An arginine on a helix of the target meets two aromatic rings of the starting binder, a tyrosine and a phenylalanine. The target is a putative PIN family toxin from an Oxalobacteraceae toxin-antitoxin system, and the 94-residue minibinder faces it with two helices and a loop.

Target sequence: MRLVLDTNIVISGLLWHGAPRKLLDLVRLQKAEIFTCEELLAELGRVCGYAKFYKKISAAGINIDMLQQNYSSFTKKIIVSKPVPQLCRDINDDIVLACAAKASADLIVTGDVDLLVMKQYQNIPIIQVTEAVRRIQGTMP

Starting binder: QDEDDLKLDVLDFYYDKFPEYSAKLYLQGFDPKNKLDLDKVEKVFSKVAKKEGGDPGEIAQEMYESIAKKRGISAEEVKKQIEALKAKIRAKKQ

Predicted complex (target, then binder):
């Protein structure tokens, strides 16, 4: 099962216990695959610098490069073609959609209402993290 | 499959036990080329336990009891299953 995640799901899974962390653990167990791109990895670096995340990162004794390198180590990077279609209010949401299409993703995983109201993009379902976990666990042998 | 569920239960316990260190433990509990290694995870958690003034052996017993309650089996059976899983991981490295 081939996944693309928005950046808030990724940082939540890397920093806190919860459904996003469970999803990342399933990927490390090789029950699913995450696809990303340079633009999404760059966004992860920027978001890690926000005060609320940076405080958590500093208190844990880690840094932004460790988070990016860790995430890159168990995900698959693809190249997104430019220009990215302008479909959403936020260019970063447009990049998620473009990455998913290029990767031939099975699921787009997000908590963003603007993406969720679309329900799908190019026949790729747009779902919440708890539903993604449920689907992956439902296909485990 | 039961082995993967057991690995997830072990992780969930330690993530909740050491919430201030969960991000660091998550990053250090995995080899960059390995996907998930319980021995490495437990080594990281043991270092944190000692740093926080705890006893790694007592925390491991607490983990067995927590998983045992969740699964409706004895803590001794949980420990046996976890040790068997670690032995399999070590055998694959040989």
């Amino acid at each position: 099962m081939r996944l693309v995640l928005d950046t808030n799901i990724v940082i939540s899974g890397l920093l806190w216990h919860g459904a996003p962390r469970k999803l990342l653990d399933l990927v490390r167990l090789q029950k699913a695959e995450i696809f990303t791109c340079e633009e999404l990895l760059a966004e992860l670096g920027r978001v890690c610098g926000y005060a609320k995340f940076y405080k958590k990162i500093s208190a844990a004794g880690i840094n932004i490069d460790m988070l990016q390198q860790n995430y890159s180590s168990f995900t698959k990077k693809i190249i997104v073609s430019k220009p990215v279609p302008q479909l959403c209010r936020d260019i970063n949401d447009d990049i998620v959609l473009a990455c998913a299409a290029k990767a031939s993703a099975d699921l787009i995983v997000t908590g963003d209402v603007d993406l969720l109201v679309m329900k799908q993009y190019q026949n790729i379902p747009i779902i919440q993290v708890t539903e993604a976990v449920r689907r992956i666990q439902g296909t485990m042998p | 499959q039961d082995e993967d569920d057991l690995k997830l239960d072990v992780l969930d316990f330690y993530y909740d036990k050491f919430p201030e260190y969960s991000a660091k433990l998550y990053l250090q509990g995995f080899d960059p080329k390995n996907k998930l290694d319980l021995d490495k995870v437990e080594k990281v958690f043991s270092k944190v336990a000692k740093k926080e003034g705890g006893d790694p052996g007592e925390i491991a017993q607490e983990m067995y009891e927590s998983i045992a309650k969740k699964r409706g089996i004895s803590a001794e059976e949980v420990k046996k299953q976890i040790e068997a899983l670690k032995a399999k991981i070590r055998a694959k490295k040989q």

Every structure and binding effect here is predicted by computation, and none is measured. Each mutant is made from the running best, and all mutations are in the binder.

What happens when F30K+L36N makes two hydrophobic loop residues polar? Predicted affinity is lower. In the starting binder, Phe30 lies against target Arg28 and Leu36 against target Leu29. The mutant cannot be placed reliably, but losing nonpolar surface and bringing a lysine near an arginine are both plausible costs.

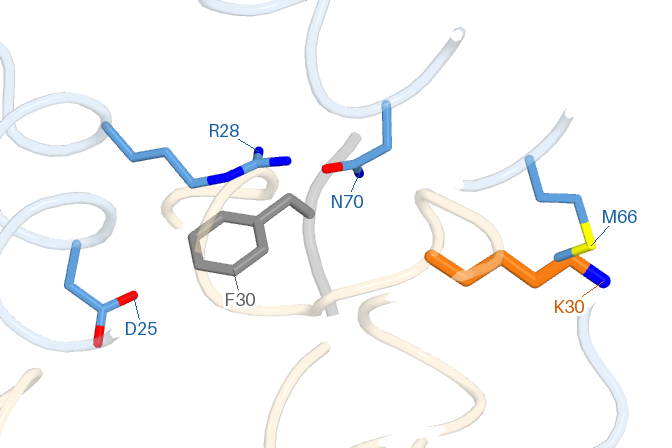
F30K is overlaid on the earlier pose near target Arg28 and Asn70, with the old side chain gray, the new one orange and the target blue. In every panel, a dashed line is a polar contact in that particular model; the discussion ignores those that don't recur across predictions.

Can isoleucine serve in both helix 1 and the loop, as in L8I+F30I? This mutant has lower predicted affinity. Binder Leu8 originally touches target Asp25 and Leu29, while Phe30 offers target Arg28 a flat ring. The new arrangement is uncertain, though the result suggests that shape matters at one or both positions.

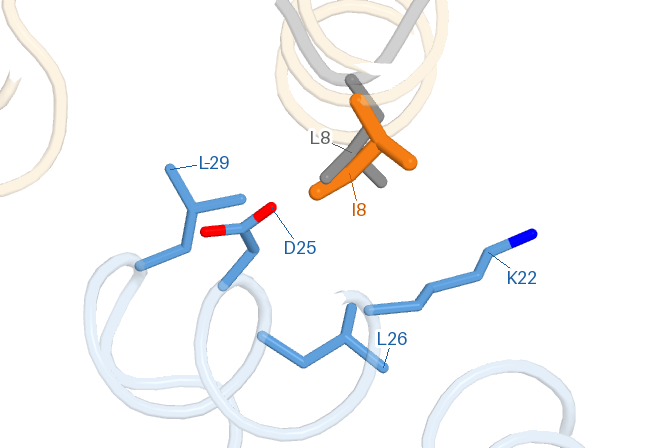
L8I is shown with target Lys22, Asp25, Leu26 and Leu29.

How does helix 2 respond to the larger side chains of A23R+L27F? Predicted affinity is lower, so the starting design remains the running best. Binder Ala23 rests on target Leu15, and binder Leu27 sits among target Ile62, Leu67 and Asn70. Crowding is a reasonable guess, with no dependable model of the mutant complex to confirm it.

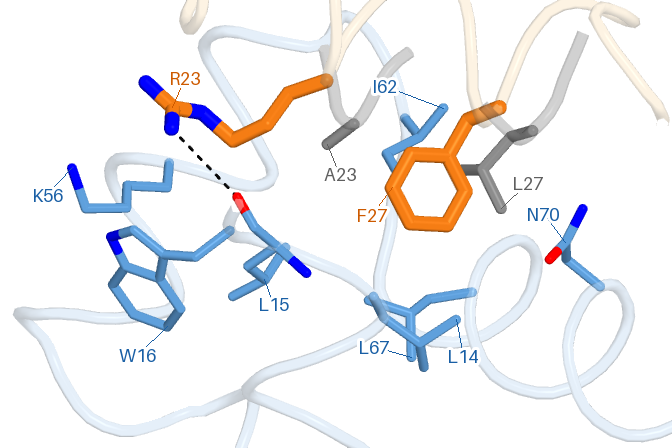
A23R+L27F appears with target residues including Leu15, Ile62, Leu67 and Asn70.

What does Y26F do by removing one hydroxyl from helix 2? Predicted affinity is far higher, and this mutant becomes the running best. Binder Tyr26 touches target Leu14, Arg21, Leu24 and Arg28, hydrogen bonding to the last. Phe26 keeps those neighbors, adds target Asp25 and Phe74, and has a backbone hydrogen bond to Arg28. Binder Leu27 also reaches target Met66. The pocket probably suits a plain ring, which can settle in without burying a polar group.

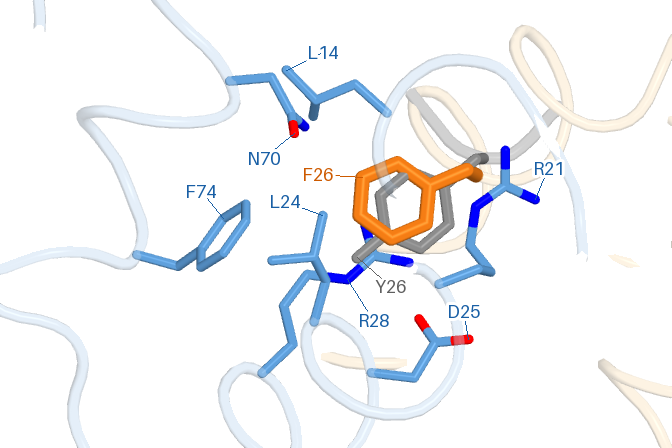
Y26F is shown among target Leu14, Arg21, Leu24, Arg28 and Phe74.

Does removing a charge at the start of helix 1 with D2S matter? Predicted affinity is essentially unchanged, and the mutation is not kept. Neither aspartate nor serine makes a lasting contact with the target here.

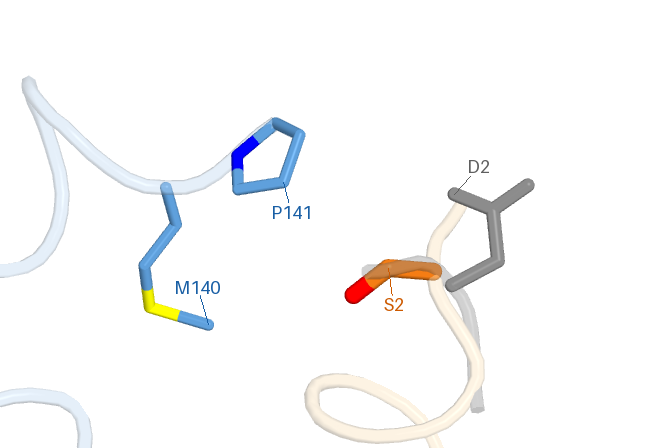
D2S is drawn with target Met140 and Pro141.

What about D16V+S22Y, one mutation in each helix? The result is far lower predicted affinity. In the running best, Asp16 hydrogen bonds to target His17, and Ser22 has a backbone hydrogen bond to target Arg21. Valine cannot replace the acid's bond and tyrosine may be too bulky, but the mutant's placement is too uncertain to tell.

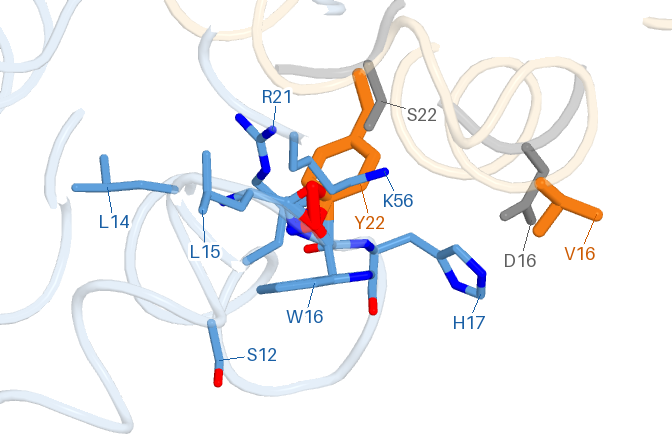
D16V+S22Y appears with target residues including Trp16, His17 and Arg21.

Suppose K7I+L27V removes a charge from helix 1 and shortens a side chain on helix 2: what follows? Predicted affinity is higher, and both mutations are carried forward. Binder Lys7 only grazes target Leu29, whereas Ile7 rests against it. Binder Val27 gives up target Ile62 and Leu67, keeps Met66 and Asn70, and gains a backbone hydrogen bond to Asn70. Binder Asp4 also picks up target Met140. A nonpolar partner for Leu29 makes chemical sense, but either mutation could supply the gain.

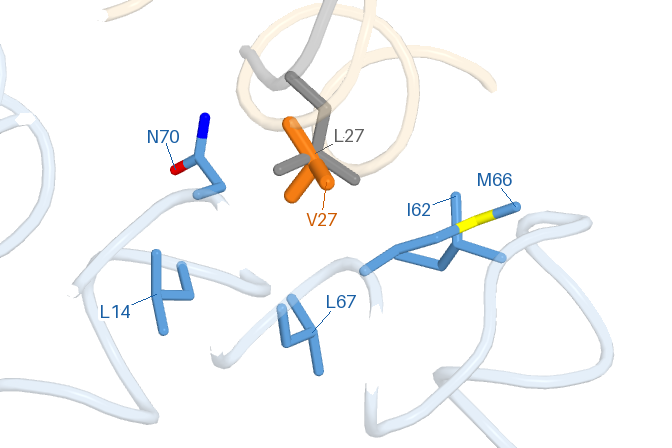
L27V is shown with target Ile62, Met66, Leu67 and Asn70.

How does Y15F, which removes a hydroxyl from helix 1, compare? Its predicted affinity is far lower. The ring still meets target His17 and Arg21, but the hydrogen bond and packing with target Asp25 disappear, and binder Phe26 loses Asp25 too. This hydroxyl seems to anchor the helix to the acid. The same substitution can thus have opposite effects at two positions.

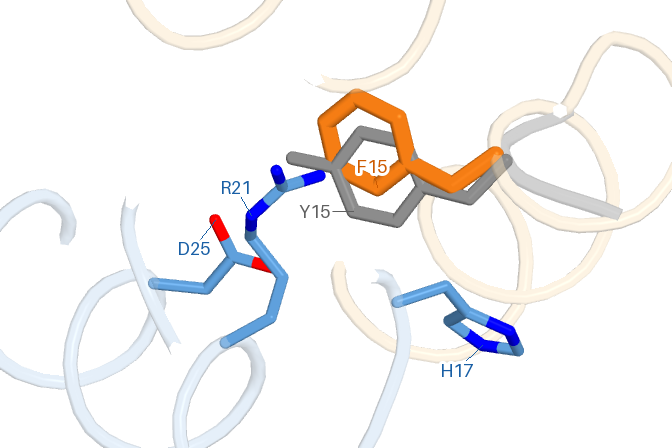
Y15F is drawn beside target His17, Arg21 and Asp25.

What comes of K35H+L36E in the loop? Predicted affinity is lower. Binder Lys35 touches target Leu29 and Gln30, though near the like charge of Lys31, and binder Leu36 touches target Arg28 and Leu29. Neither replacement holds a contact. Elsewhere, binder Pro32 gains target Leu29 while binder Ile7 loses it, among other shifts. The lost packing apparently outweighs any relief from repulsion.

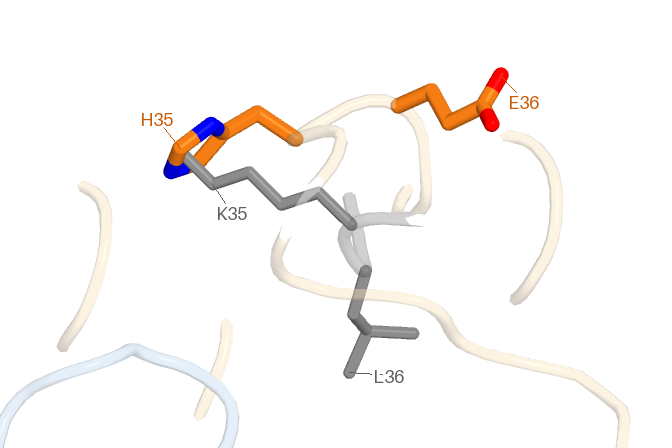
K35H+L36E is shown with the old binder overlaid on the new pose and no target residue near enough to draw.

And if D5E+S22D lengthens an acid on helix 1 and adds one to helix 2? Predicted affinity is higher, making this the running best. Binder Ser22 by now only brushes the target, while Asp22 forms a salt bridge with target Lys56. Binder position 5 skims target Met140 with either acid. The new charge pair is the likelier explanation, although neither mutation is tested alone.

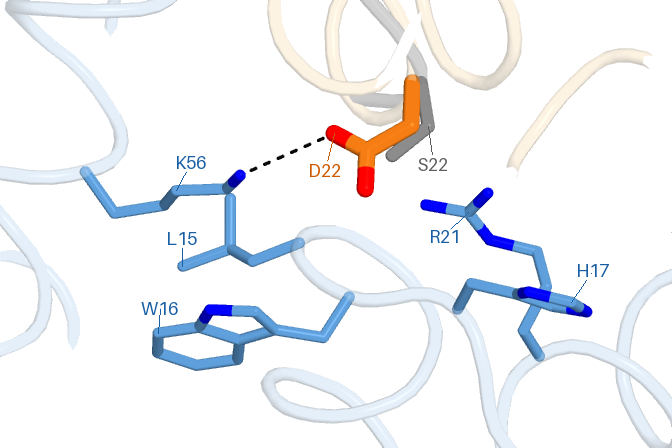
S22D appears with target Leu15, His17, Arg21 and Lys56.

Where does Y15R+P32D lead, with new charges on helix 1 and the loop? It gives far lower predicted affinity. Binder Tyr15 now hydrogen bonds to both target Asp25 and Arg28. Arg15 forms a salt bridge with Asp25 but sits close to the target's positive Arg21. Binder Pro32 touches target Ser73, and Asp32 adds hydrogen bonds and a salt bridge to target Arg28. Meanwhile, binder Asp12 and Asp16 lose their bonds to target His17, and binder Asp22 loses target Lys56. The new pairs seem to come at the expense of established ones.

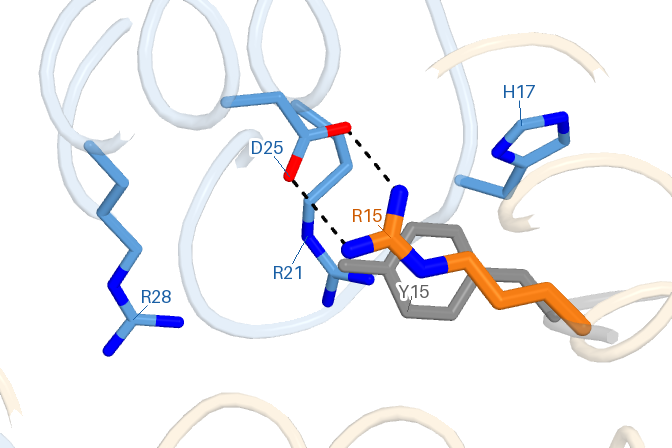
Y15R is shown among target His17, Arg21, Asp25 and Arg28.

What would you expect of L8I+D22P, on helices 1 and 2? Predicted affinity is far lower. Binder Leu8 now touches just target Leu29, and Ile8 adds Lys22, Asp25 and Leu26 of the target. Binder Pro22, however, has no salt bridge to target Lys56, and binder Lys24 and Phe26 lose target Ile62 and Asp25, respectively. Proline may disturb the helix as well as remove the charge, and wider contact at position 8 need not mean a better fit.

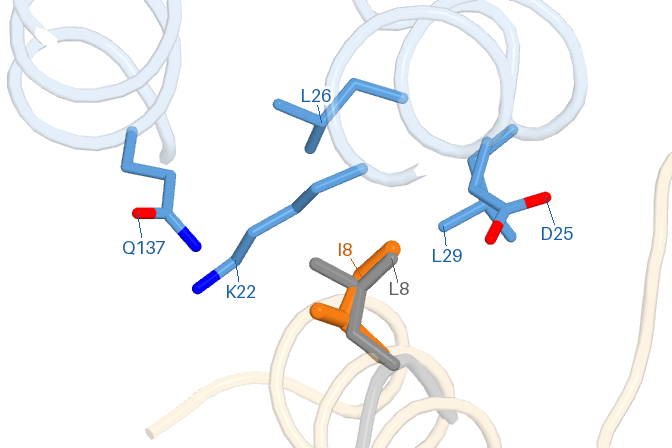
L8I is drawn with target Lys22, Asp25, Leu26, Leu29 and Gln137.

How does V27P+L36W fare, with proline in helix 2 and tryptophan in the loop? This mutant's predicted affinity is far lower. Binder Val27 normally meets target Met66 and Asn70, and binder Leu36 meets target Leu29. No trustworthy bound structure emerges, so backbone strain and excess bulk remain conjectures.

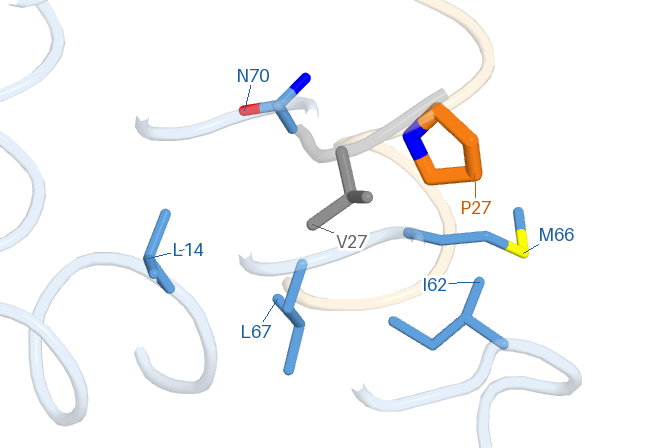
V27P appears with target residues including Met66 and Asn70.

What if Y15G+A23S removes a ring from helix 1 and adds a hydroxyl to helix 2? Far lower predicted affinity follows. Binder Ser23 keeps alanine's contact with target Leu15 and adds a hydrogen bond to its backbone. Binder Gly15 retains only a faint touch on target His17, and binder Asp22, Phe26 and Val27 each lose a contact. Losing the tyrosine's packing and hydrogen bonds probably dominates.

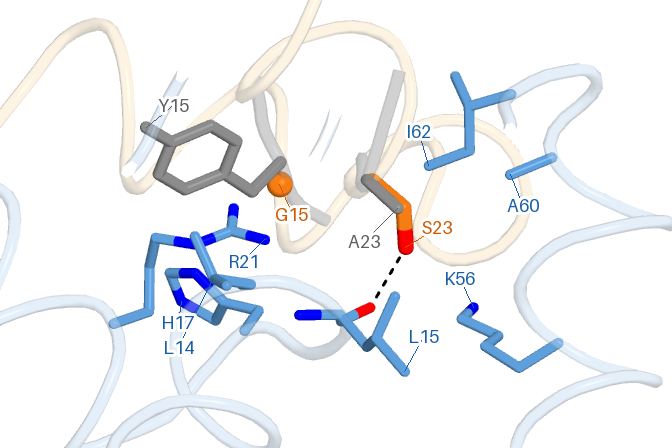
Y15G+A23S is shown with target residues including Leu15, His17 and Arg21.

Does Y15F behave differently now that the binder carries Glu5 and Asp22? Predicted affinity is again far lower. Phe15 keeps target His17 and Arg21 but cannot make tyrosine's hydrogen bonds to target Asp25 and Arg28. Binder Asp16 also loses its bond to His17, and binder Phe26 again loses Asp25. In both backgrounds, the difference traces to one hydroxyl.

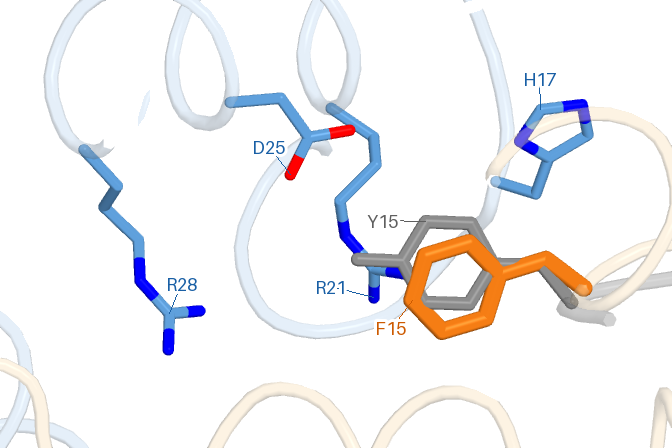
Y15F is drawn with target His17, Arg21, Asp25 and Arg28.

What happens when I7K+K35I exchanges side chains between helix 1 and the loop? Predicted affinity comes out lower. Binder Lys7 scarcely reaches target Leu29, where isoleucine makes firm contact, and binder Ile35 loses the lysine's contact with target Gln30. This fits a preference for isoleucine at position 7, though either loss could contribute.

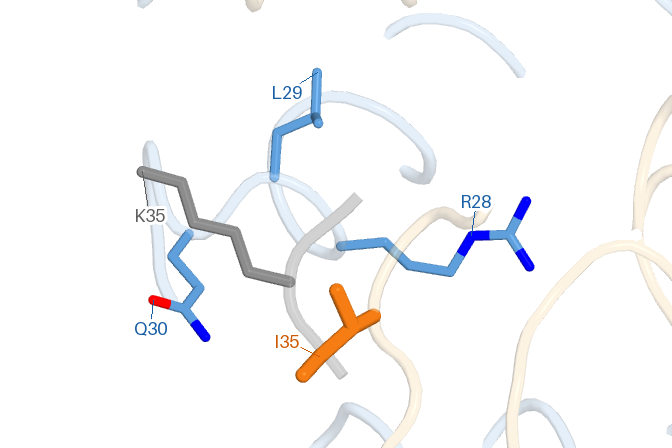
K35I appears with target Arg28, Leu29 and Gln30.

How does helix 1 take to E5N+L8E? Predicted affinity is lower, and the running best stands. Binder Asn5 loses a marginal contact with target Met140, while binder Glu8 trades leucine's contact with target Leu29 for a salt bridge to target Lys22. That charge pair may not repay the lost hydrophobic packing.

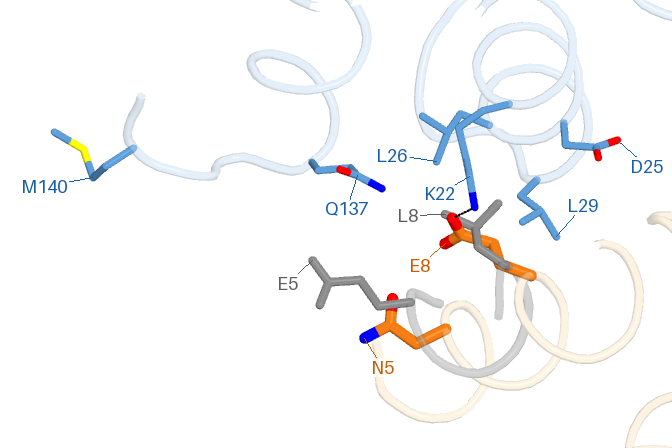
E5N+L8E is shown with target residues including Lys22, Leu29 and Met140.

The best design overall carries D5E+K7I+S22D+Y26F+L27V, and its predicted affinity is far higher than the starting binder's, with a confidently modelled interface.

Final binder: QDEDELILDVLDFYYDKFPEYDAKLFVQGFDPKNKLDLDKVEKVFSKVAKKEGGDPGEIAQEMYESIAKKRGISAEEVKKQIEALKAKIRAKKQ

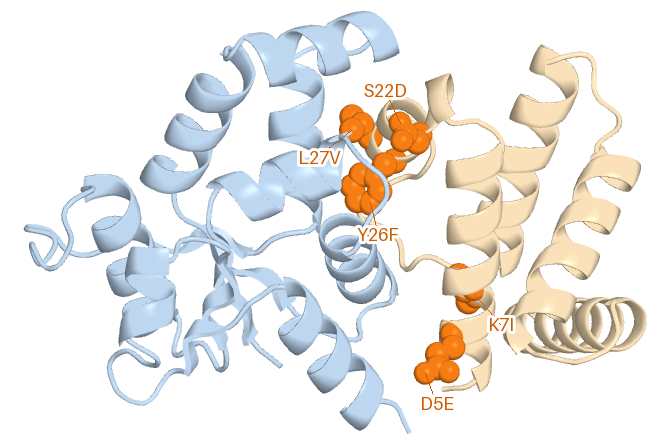
The final complex shows the target in pale blue and the binder in pale orange, with side chains that differ from the start as orange spheres.

So what does this target want from a binder? The predictions most clearly favor two different rings: phenylalanine at binder position 26, among target Leu14, Leu24 and Phe74, and tyrosine at position 15, hydrogen bonding to target Asp25 and Arg28.

With less certainty, since the mutations come in pairs, they favor aliphatic side chains at binder positions 7, 8 and 36 around target Leu29, phenylalanine at 30 against target Arg28, and compact residues at 23 and 27. Acids complete the modelled interface, with binder Asp4 facing target Lys31, Asp12 and Asp16 facing target His17, and Asp22 facing target Lys56. The predictions argue against removing the hydroxyl of binder Tyr15, putting proline or bulky residues at binder positions 22 and 27, making the loop's hydrophobic contacts polar, and adding a salt bridge at the cost of existing packing.